# Mutating a nanobody against a NifB/NifX family protein

The target was a NifB/NifX family molybdenum-iron cluster-binding protein: MTRVCVPTAGPGGLEDAVGEHFGRVPTYTIFDSGTRKVEIVGNTSEHAGGSGLPADILSKLNINVLLCRGAGRRALDIFGNNGIEVCIGVDGTAGEAIYAWKAGTLSSASNADACQQHAFHDHTKDET

The starting nanobody, numbered sequentially along its chain, was: QVQLQESGGGLVQPGGSLRLSCAASGSISSIDAMGWYRQPPGKQREWVATIFKTRPIKYADSVKGRFAISRDNAKNTVYLQMNDLKPEDTAVYYCNAFRNAEDSWGQGTQVTVSS

This is the structural model for those sequences.
Amino acid sequence: MTRVCVPTAGPGGLEDAVGEHFGRVPTYTIFDSGTRKVEIVGNTSEHAGGSGLPADILSKLNINVLLCRGAGRRALDIFGNNGIEVCIGVDGTAGEAIYAWKAGTLSSASNADACQQHAFHDHTKDET
Amino acid sequence: QVQLQESGGGLVQPGGSLRLSCAASGSISSIDAMGWYRQPPGKQREWVATIFKTRPIKYADSVKGRFAISRDNAKNTVYLQMNDLKPEDTAVYYCNAFRNAEDSWGQGTQVTVSS
């Protein structure tokens, strides 16, 4: 089971656009690869009128992967310390971003390997 | 749920060409992404190419410059043009669609590249 988060520029959901910056979006769209459920969570950080750094708030959402356009070094340190893989160079809609992750076409910010869902033969995933 | 049916596979000599088709049961203009995968004999299924609703087309390194994915929204069909075919391209080719957080898969079409 992998919880995949996409910062979304509007109300959230798979048809919504990937936001320009992970911390300056109104919503996060979270896809669970095992259940295929989609959850929309409001951004409660200081960049969206709340308090706290967006990276700290995202780290508390039990996500495993963040799909975004990019992230700064401080944010990457926070995500890495919380076991969150960051895939960069992500655009289009949240649905397209999630498929690109499943297909292994995204780059990881934290290593040279492709950012992707692992195949069933290695682990049980959302392949059915 | 989108129903997918592949066609166009067959036996071809090295250096030859084939065009695969993937017909969808409904409009493909709203589908987030469609793609081709292949399973070579005795190997795991591997990604080949993806065509997105809005993102750029992507290809696996092993097929870049030889394969071209395209779509025809009026016919609700995605194509894979395969040129300069090699024996290592021998596989069952599967079409995939991703819509509303769900994958749909075709039954596959066999491509065999052999002298």
């Amino acid at each position: 089971m992998t919880r995949v988060c996409v910062p979304t520029a509007g109300p959230g959901g798979l048809e919504d656009a990937v936001g320009e910056h992970f911390g300056r979006v109104p919503t996060y769209t979270i896809f669970d690869s095992g259940t295929r459920k989609v959850e929309i969570v409001g951004n409660t950080s200081e960049h969206a009128g709340g308090s706290g750094l967006p990276a700290d708030i995202l780290s508390k959402l039990n996500i495993n992967v963040l799909l975004c356009r990019g992230a700064g070094r401080r944010a990457l340190d926070i995500f890495g310390n919380n076991g969150i893989e960051v895939c960069i160079g992500v655009d289009g809609t949240a649905g397209e971003a999630i498929y690109a992750w499943k297909a292994g076409t995204l780059s990881s910010a934290s290593n040279a390997d492709a950012c992707q869902q692992h195949a069933f033969h290695d682990h049980t995933k959302d392949e059915t | 749920q989108v129903q997918l049916q592949e066609s166009g596979g067959g036996l071809v000599q090295p250096g030859g060409s084939l065009r695969l088709s993937c017909a969808a049961s409904g409009s493909i203009s709203s589908i987030d992404a469609m793609g081709w995968y292949r399973q070579p004999p005795g190997k795991q299924r591997e990604w080949v190419a993806t065509i997105f609703k809005t993102r750029p087309i992507k290809y696996a390194d092993s097929v870049k410059g030889r394969f071209a994915i395209s779509r025809d929204n009026a016919k609700n069909t995605v194509y894979l043009q395969m040129n300069d075919l090699k024996p290592e391209d021998t596989a069952v080719y599967y079409c995939n669609a991703f819509r509303n957080a769900e994958d749909s898969w075709g039954q596959g079409t066999q491509v065999t590249v052999s002298s």

All structures and effects on binding described here were computed, not measured.

## Round 1: T54->K

Binder T54, in CDR2, lay against target E96 and formed hydrogen bonds with it, including through the backbone. Lysine here was predicted to impair binding severely, and the starting sequence remained the working design. The variant could not be placed reliably on the target. A positive charge might seem to suit a glutamate, but the long lysine probably could not reproduce threonine's short-range hydrogen bonding.

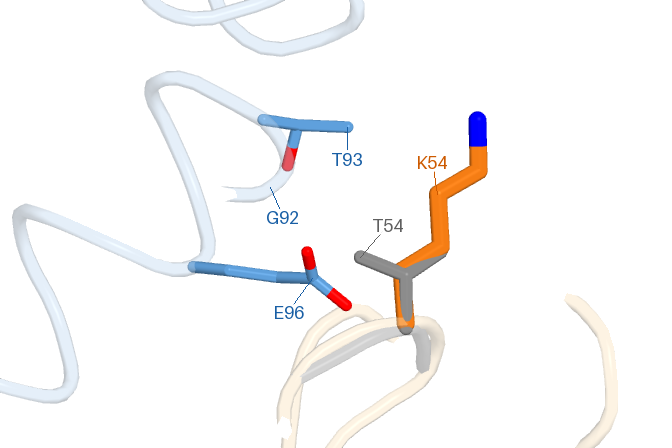
T54->K near target G92, T93 and E96, with the old side chain gray, the new one orange and target residues blue. In every panel, a dashed line is a polar contact in that particular model; only those that persist from model to model count as bonds in the text.

## Round 2: R55->V and D103->S

Binder R55, in CDR2, formed a salt bridge with target D91 and contacted E96, while binder D103, in CDR3, paired with target K102. The double mutant ranked far lower and was dropped. No dependable complex emerged. Neither valine nor serine can form a salt bridge, a likely cause, although the two losses could not be weighed separately.

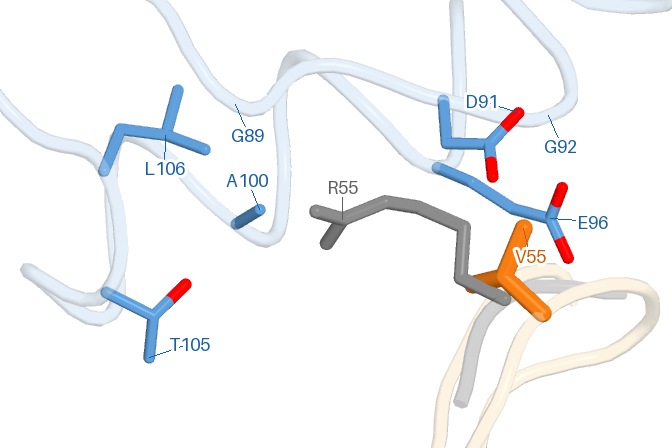
R55->V with target G89, D91, G92, E96, A100, T105 and L106.

## Round 3: F52->N

The ring of binder F52, in CDR2, rested on target helix residues E96, Y99 and A100. With asparagine, predicted binding was about the same, and the working design kept F52. N52 retained only the E96 contact, but binder G35 gained a backbone hydrogen bond to target Y99, and binder R55 reached target G92. These gains may have offset the lost packing.

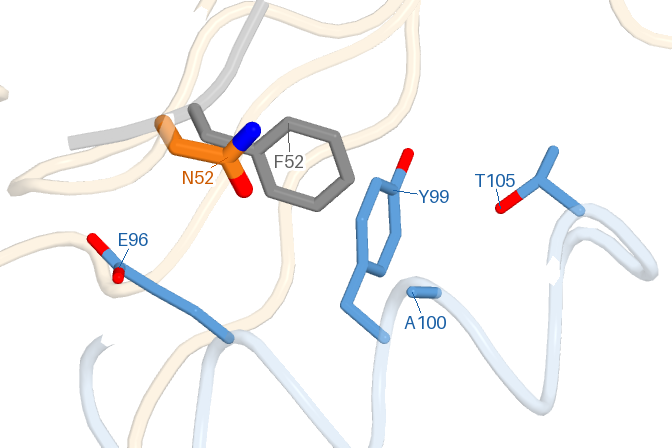
F52->N with target E96, Y99, A100 and T105.

## Round 4: S30->P and D103->G

Binder S30, in CDR1, only grazed target E15, whereas binder D103 held the salt bridge to target K102. Together, these mutations were expected to hurt badly, so neither was kept. The modelled binding mode became uncertain. Glycine removed a charge partner for K102, and both replacements could have altered loop shape, since proline restricts a backbone and glycine loosens it.

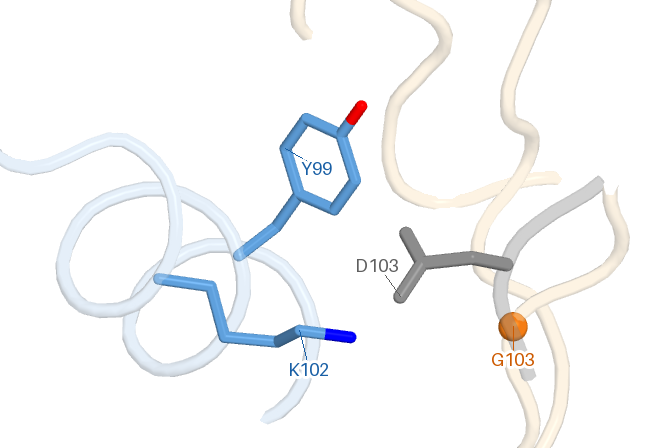
D103->G with target Y99 and K102.

## Round 5: A101->Y and E102->Y

In CDR3, binder A101 sat against target F31, and binder E102 brushed target R36. Predicted binding was much weaker with the two tyrosines, and they were discarded. There was no trustworthy structure to inspect. A large ring may not have fitted where alanine did, or losing the negative charge near R36 may have mattered.

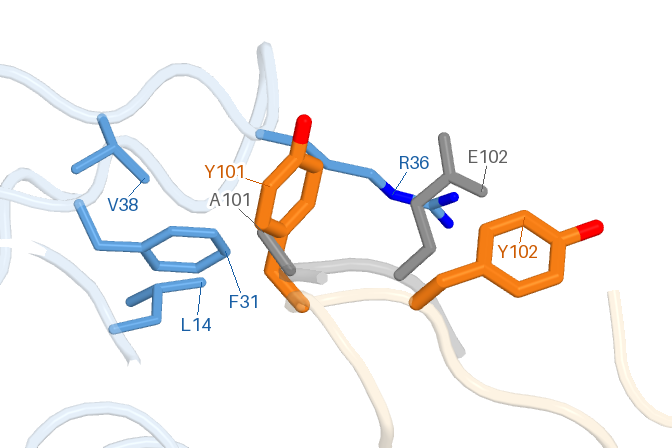
A101->Y and E102->Y with target L14, F31, R36 and V38.

## Round 6: F98->W

Binder F98, in CDR3, nestled against G95, I98, Y99 and K102 of the target helix. Tryptophan was predicted to improve binding and entered the working design. W98 kept the packing with I98, Y99 and K102, reached target F31 and hydrogen-bonded to the backbone of G95, although binder K53 lost its packing with target E96. The larger indole ring probably filled the site better, and it carries a hydrogen-bond donor that phenylalanine lacks.

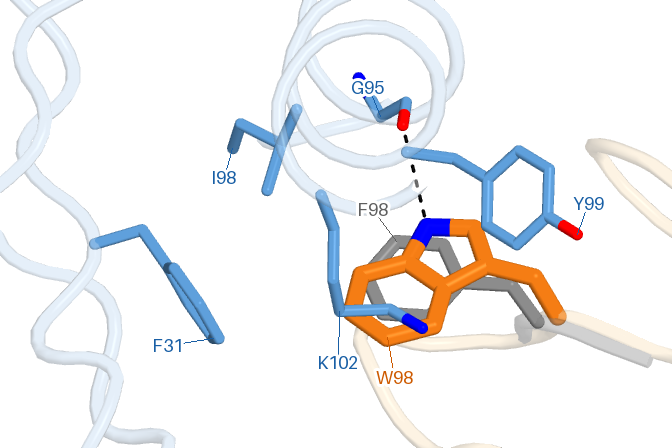
F98->W with target F31, G95, I98, Y99 and K102.

## Round 7: K58->R and N100->G

Binder K58, in CDR2, made marginal contact with target E127, as did binder N100, in CDR3, with target L14. The pair ranked lower than the working design and was set aside. R58 had no consistent partner, while G100 still skimmed L14. Such small contact changes did not explain the decline.

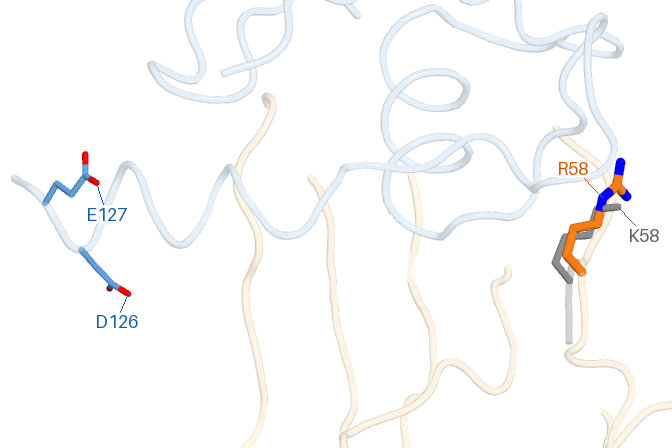
K58->R with target D126 and E127.

## Round 8: P56->S and E102->R

Binder P56, in CDR2, lightly touched target D91, and binder E102 was just within reach of target R36. These mutations were predicted to weaken binding and were not carried forward. The nanobody shifted, leaving S56 grazing target E96 and R102 near the similarly charged R36. Binder F52 lost target A100, and binder K53 and T54 lost their backbone hydrogen bonds to E96. Charge repulsion, a looser CDR2 without proline, or both could have caused the shift.

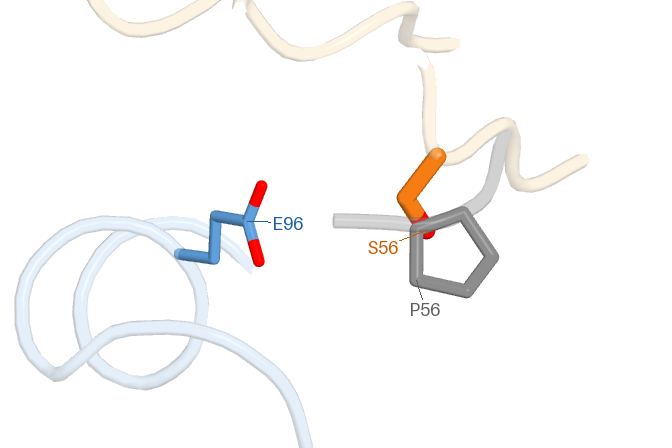
P56->S with target E96, the old binder laid onto the new pose.

## Round 9: K53->F and I57->V

In CDR2, binder K53 made a salt bridge with target E15 and a backbone hydrogen bond to target E96, while binder I57 scarcely reached target T128. The variant ranked far lower, leaving the working design unchanged. Its position on the target was unresolved. Replacing a positive charge with a hydrophobic ring beside two glutamates was a plausible cause, though I57->V was never tested separately.

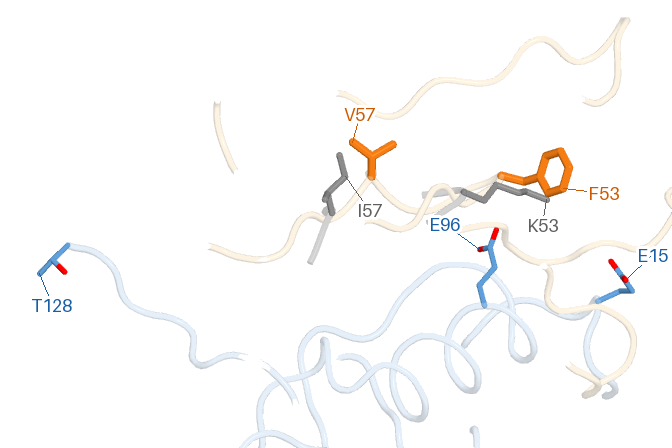
K53->F and I57->V with target E15, E96 and T128.

## Round 10: F52->N

Binder F52 still contacted target E96, Y99 and A100 when asparagine was tried again, now alongside binder W98. Predicted binding was weaker, so F52 stayed. N52 made only faint contact with E96 and Y99, and the gains seen elsewhere in round 3 did not recur. The cost of losing the ring apparently depended on the rest of the binder.

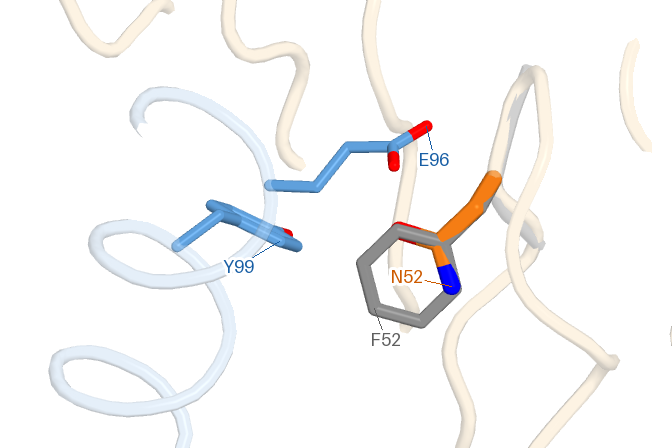
F52->N with target E96 and Y99, the old binder laid onto the new pose.

## Round 11: W98->L

Binder W98 spanned target F31, I98, Y99 and K102 and hydrogen-bonded to the G95 backbone. Leucine was predicted to impair binding greatly, and W98 was retained. No convincing arrangement of the complex was found. Since phenylalanine had supported an interface and tryptophan had ranked higher still, the site seemed to need a broad aromatic surface, beyond hydrophobicity alone.

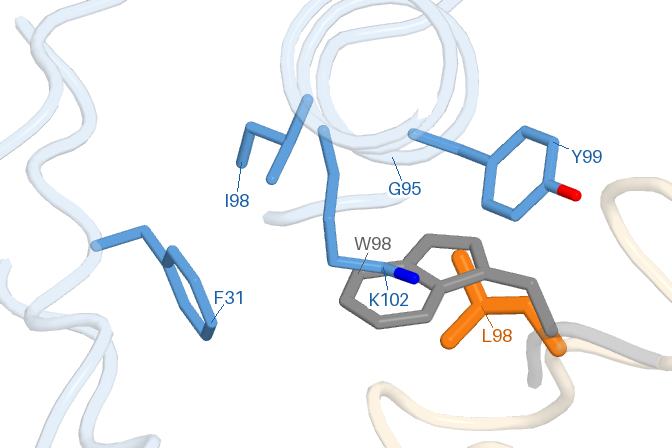
W98->L with target F31, G95, I98, Y99 and K102, the variant laid onto the earlier design's pose.

## Round 12: N100->G

Binder N100, on the fringe of target L14, was now mutated alone. The ranking was essentially unchanged, and the working design kept asparagine. G100 touched L14 just as lightly, suggesting that this side chain contributed little. By inference, the decline in round 7 came from K58->R or from the combination.

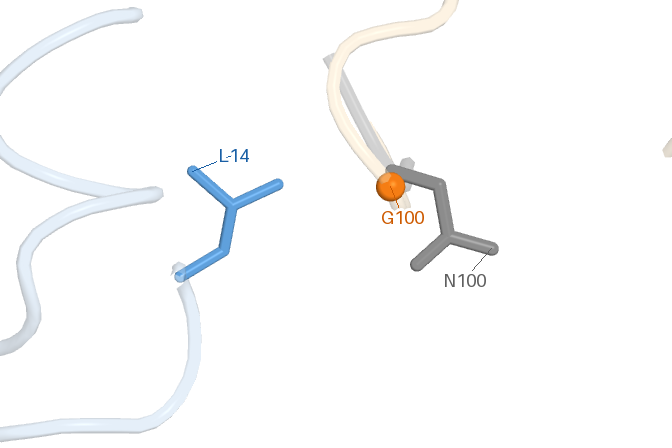
N100->G with target L14.

## Round 13: D32->H and A33->G

In CDR1, binder D32 lay against target G95 and near the similarly charged E15, while binder A33 contacted target Y99. The pair was predicted to strengthen binding, and both mutations joined the working design.

H32 kept the G95 contact and added target L14, whereas G33 hardly reached Y99. Binder S30 gained a hydrogen bond to E15, and binder G35 a backbone hydrogen bond to Y99. Hydrogen bonds from binder Y37 to Y99 and from binder W98 to G95 were lost. Relief of charge repulsion and the added packing may have outweighed these losses, but neither mutation was isolated.

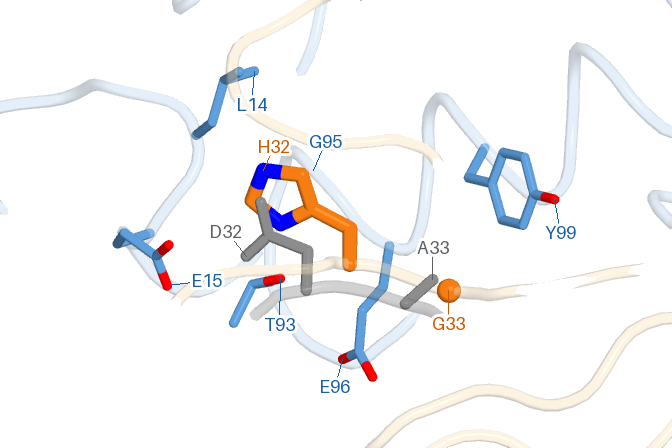
D32->H and A33->G with target L14, E15, T93, G95, E96 and Y99.

## Round 14: S30->Y and N96->G

Binder S30 now hydrogen-bonded to target E15, and binder N96, in CDR3, to target Y99. Changing both was expected to hurt, and the variant was dropped. Y30 leaned on E15 without a hydrogen bond, and G96 had little contact with Y99. Binder Y37 regained its bond to Y99, which was apparently too little to replace the lost polar contacts.

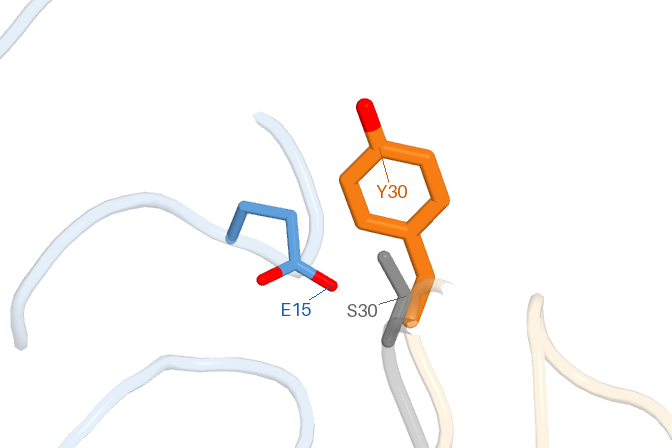
S30->Y with target E15.

## Round 15: T50->V and T54->S

In CDR2, binder T50 rested against target Y99, and binder T54 both packed and hydrogen-bonded with target E96. This variant ranked higher and became the working design.

V50 contacted target T105 as well as Y99, and S54 kept the hydrogen bonds to E96 without the packing. Around Y99, binder Y37 regained its hydrogen bond and binder N96 its packing, while binder G35 lost its backbone bond. Valine, shaped like threonine but nonpolar, may have suited the tyrosine ring better. Serine preserved the short hydroxyl side chain that lysine had removed in round 1. The credit belonged to the pair.

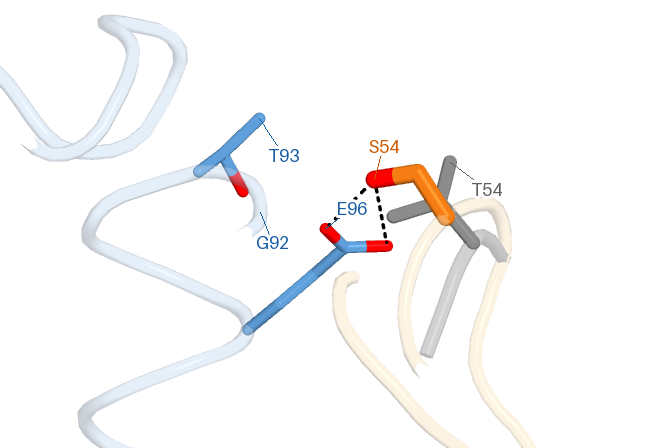
T54->S with target G92, T93 and E96.

## Round 16: F52->N and D103->E

Binder F52 now touched target E96 and A100, and binder D103 still paired with target K102. Predicted binding was far weaker with these mutations, and neither was adopted. E103 preserved the salt bridge, but N52 contacted only E96. Binder V50, R55 and N96 also lost packing against target T105, D91 and Y99, respectively. Removing the ring may have loosened the surrounding interface, although the longer glutamate could have contributed.

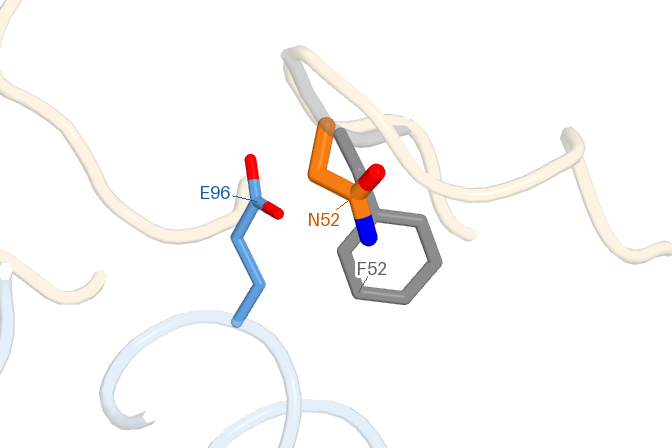
F52->N with target E96, the old binder laid onto the new pose.

## The final design

The best design, from round 15, carried D32->H, A33->G, T50->V, T54->S and F98->W. It ranked far higher than the start, and its interface was predicted with confidence.

Its sequence was: QVQLQESGGGLVQPGGSLRLSCAASGSISSIHGMGWYRQPPGKQREWVAVIFKSRPIKYADSVKGRFAISRDNAKNTVYLQMNDLKPEDTAVYYCNAWRNAEDSWGQGTQVTVSS

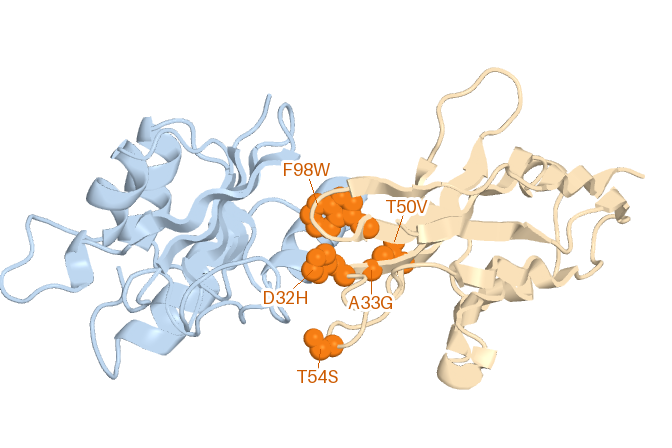
The whole final complex, with the target pale blue, the binder pale orange and side chains that differ from the start as orange spheres.

## What this target wanted from a binder

The predictions favored a binder that covered the target helix from G95 to A103. A large aromatic residue at binder position 98 had the clearest support, with tryptophan ranking best. Binder Y37 and N96 supplied hydrogen bonds to target Y99, while binder W47, V50 and F52 provided nonpolar packing along the helix and the following loop.

The favored polar groups were a short hydroxyl side chain at binder 54 for target E96, arginine at 55 for target D91, aspartate at 103 for target K102, and serine at 30 for target E15. Binder H32 with G33, and V50 with S54, were favored as pairs.

The predictions argued against lysine at binder 54, leucine at 98 and, once W98 was present, asparagine at 52. Less directly, paired mutations warned against removing the charges at binder 53, 55 or 103, putting bulky rings at 101 and 102, or placing like charges beside target E15 and R36.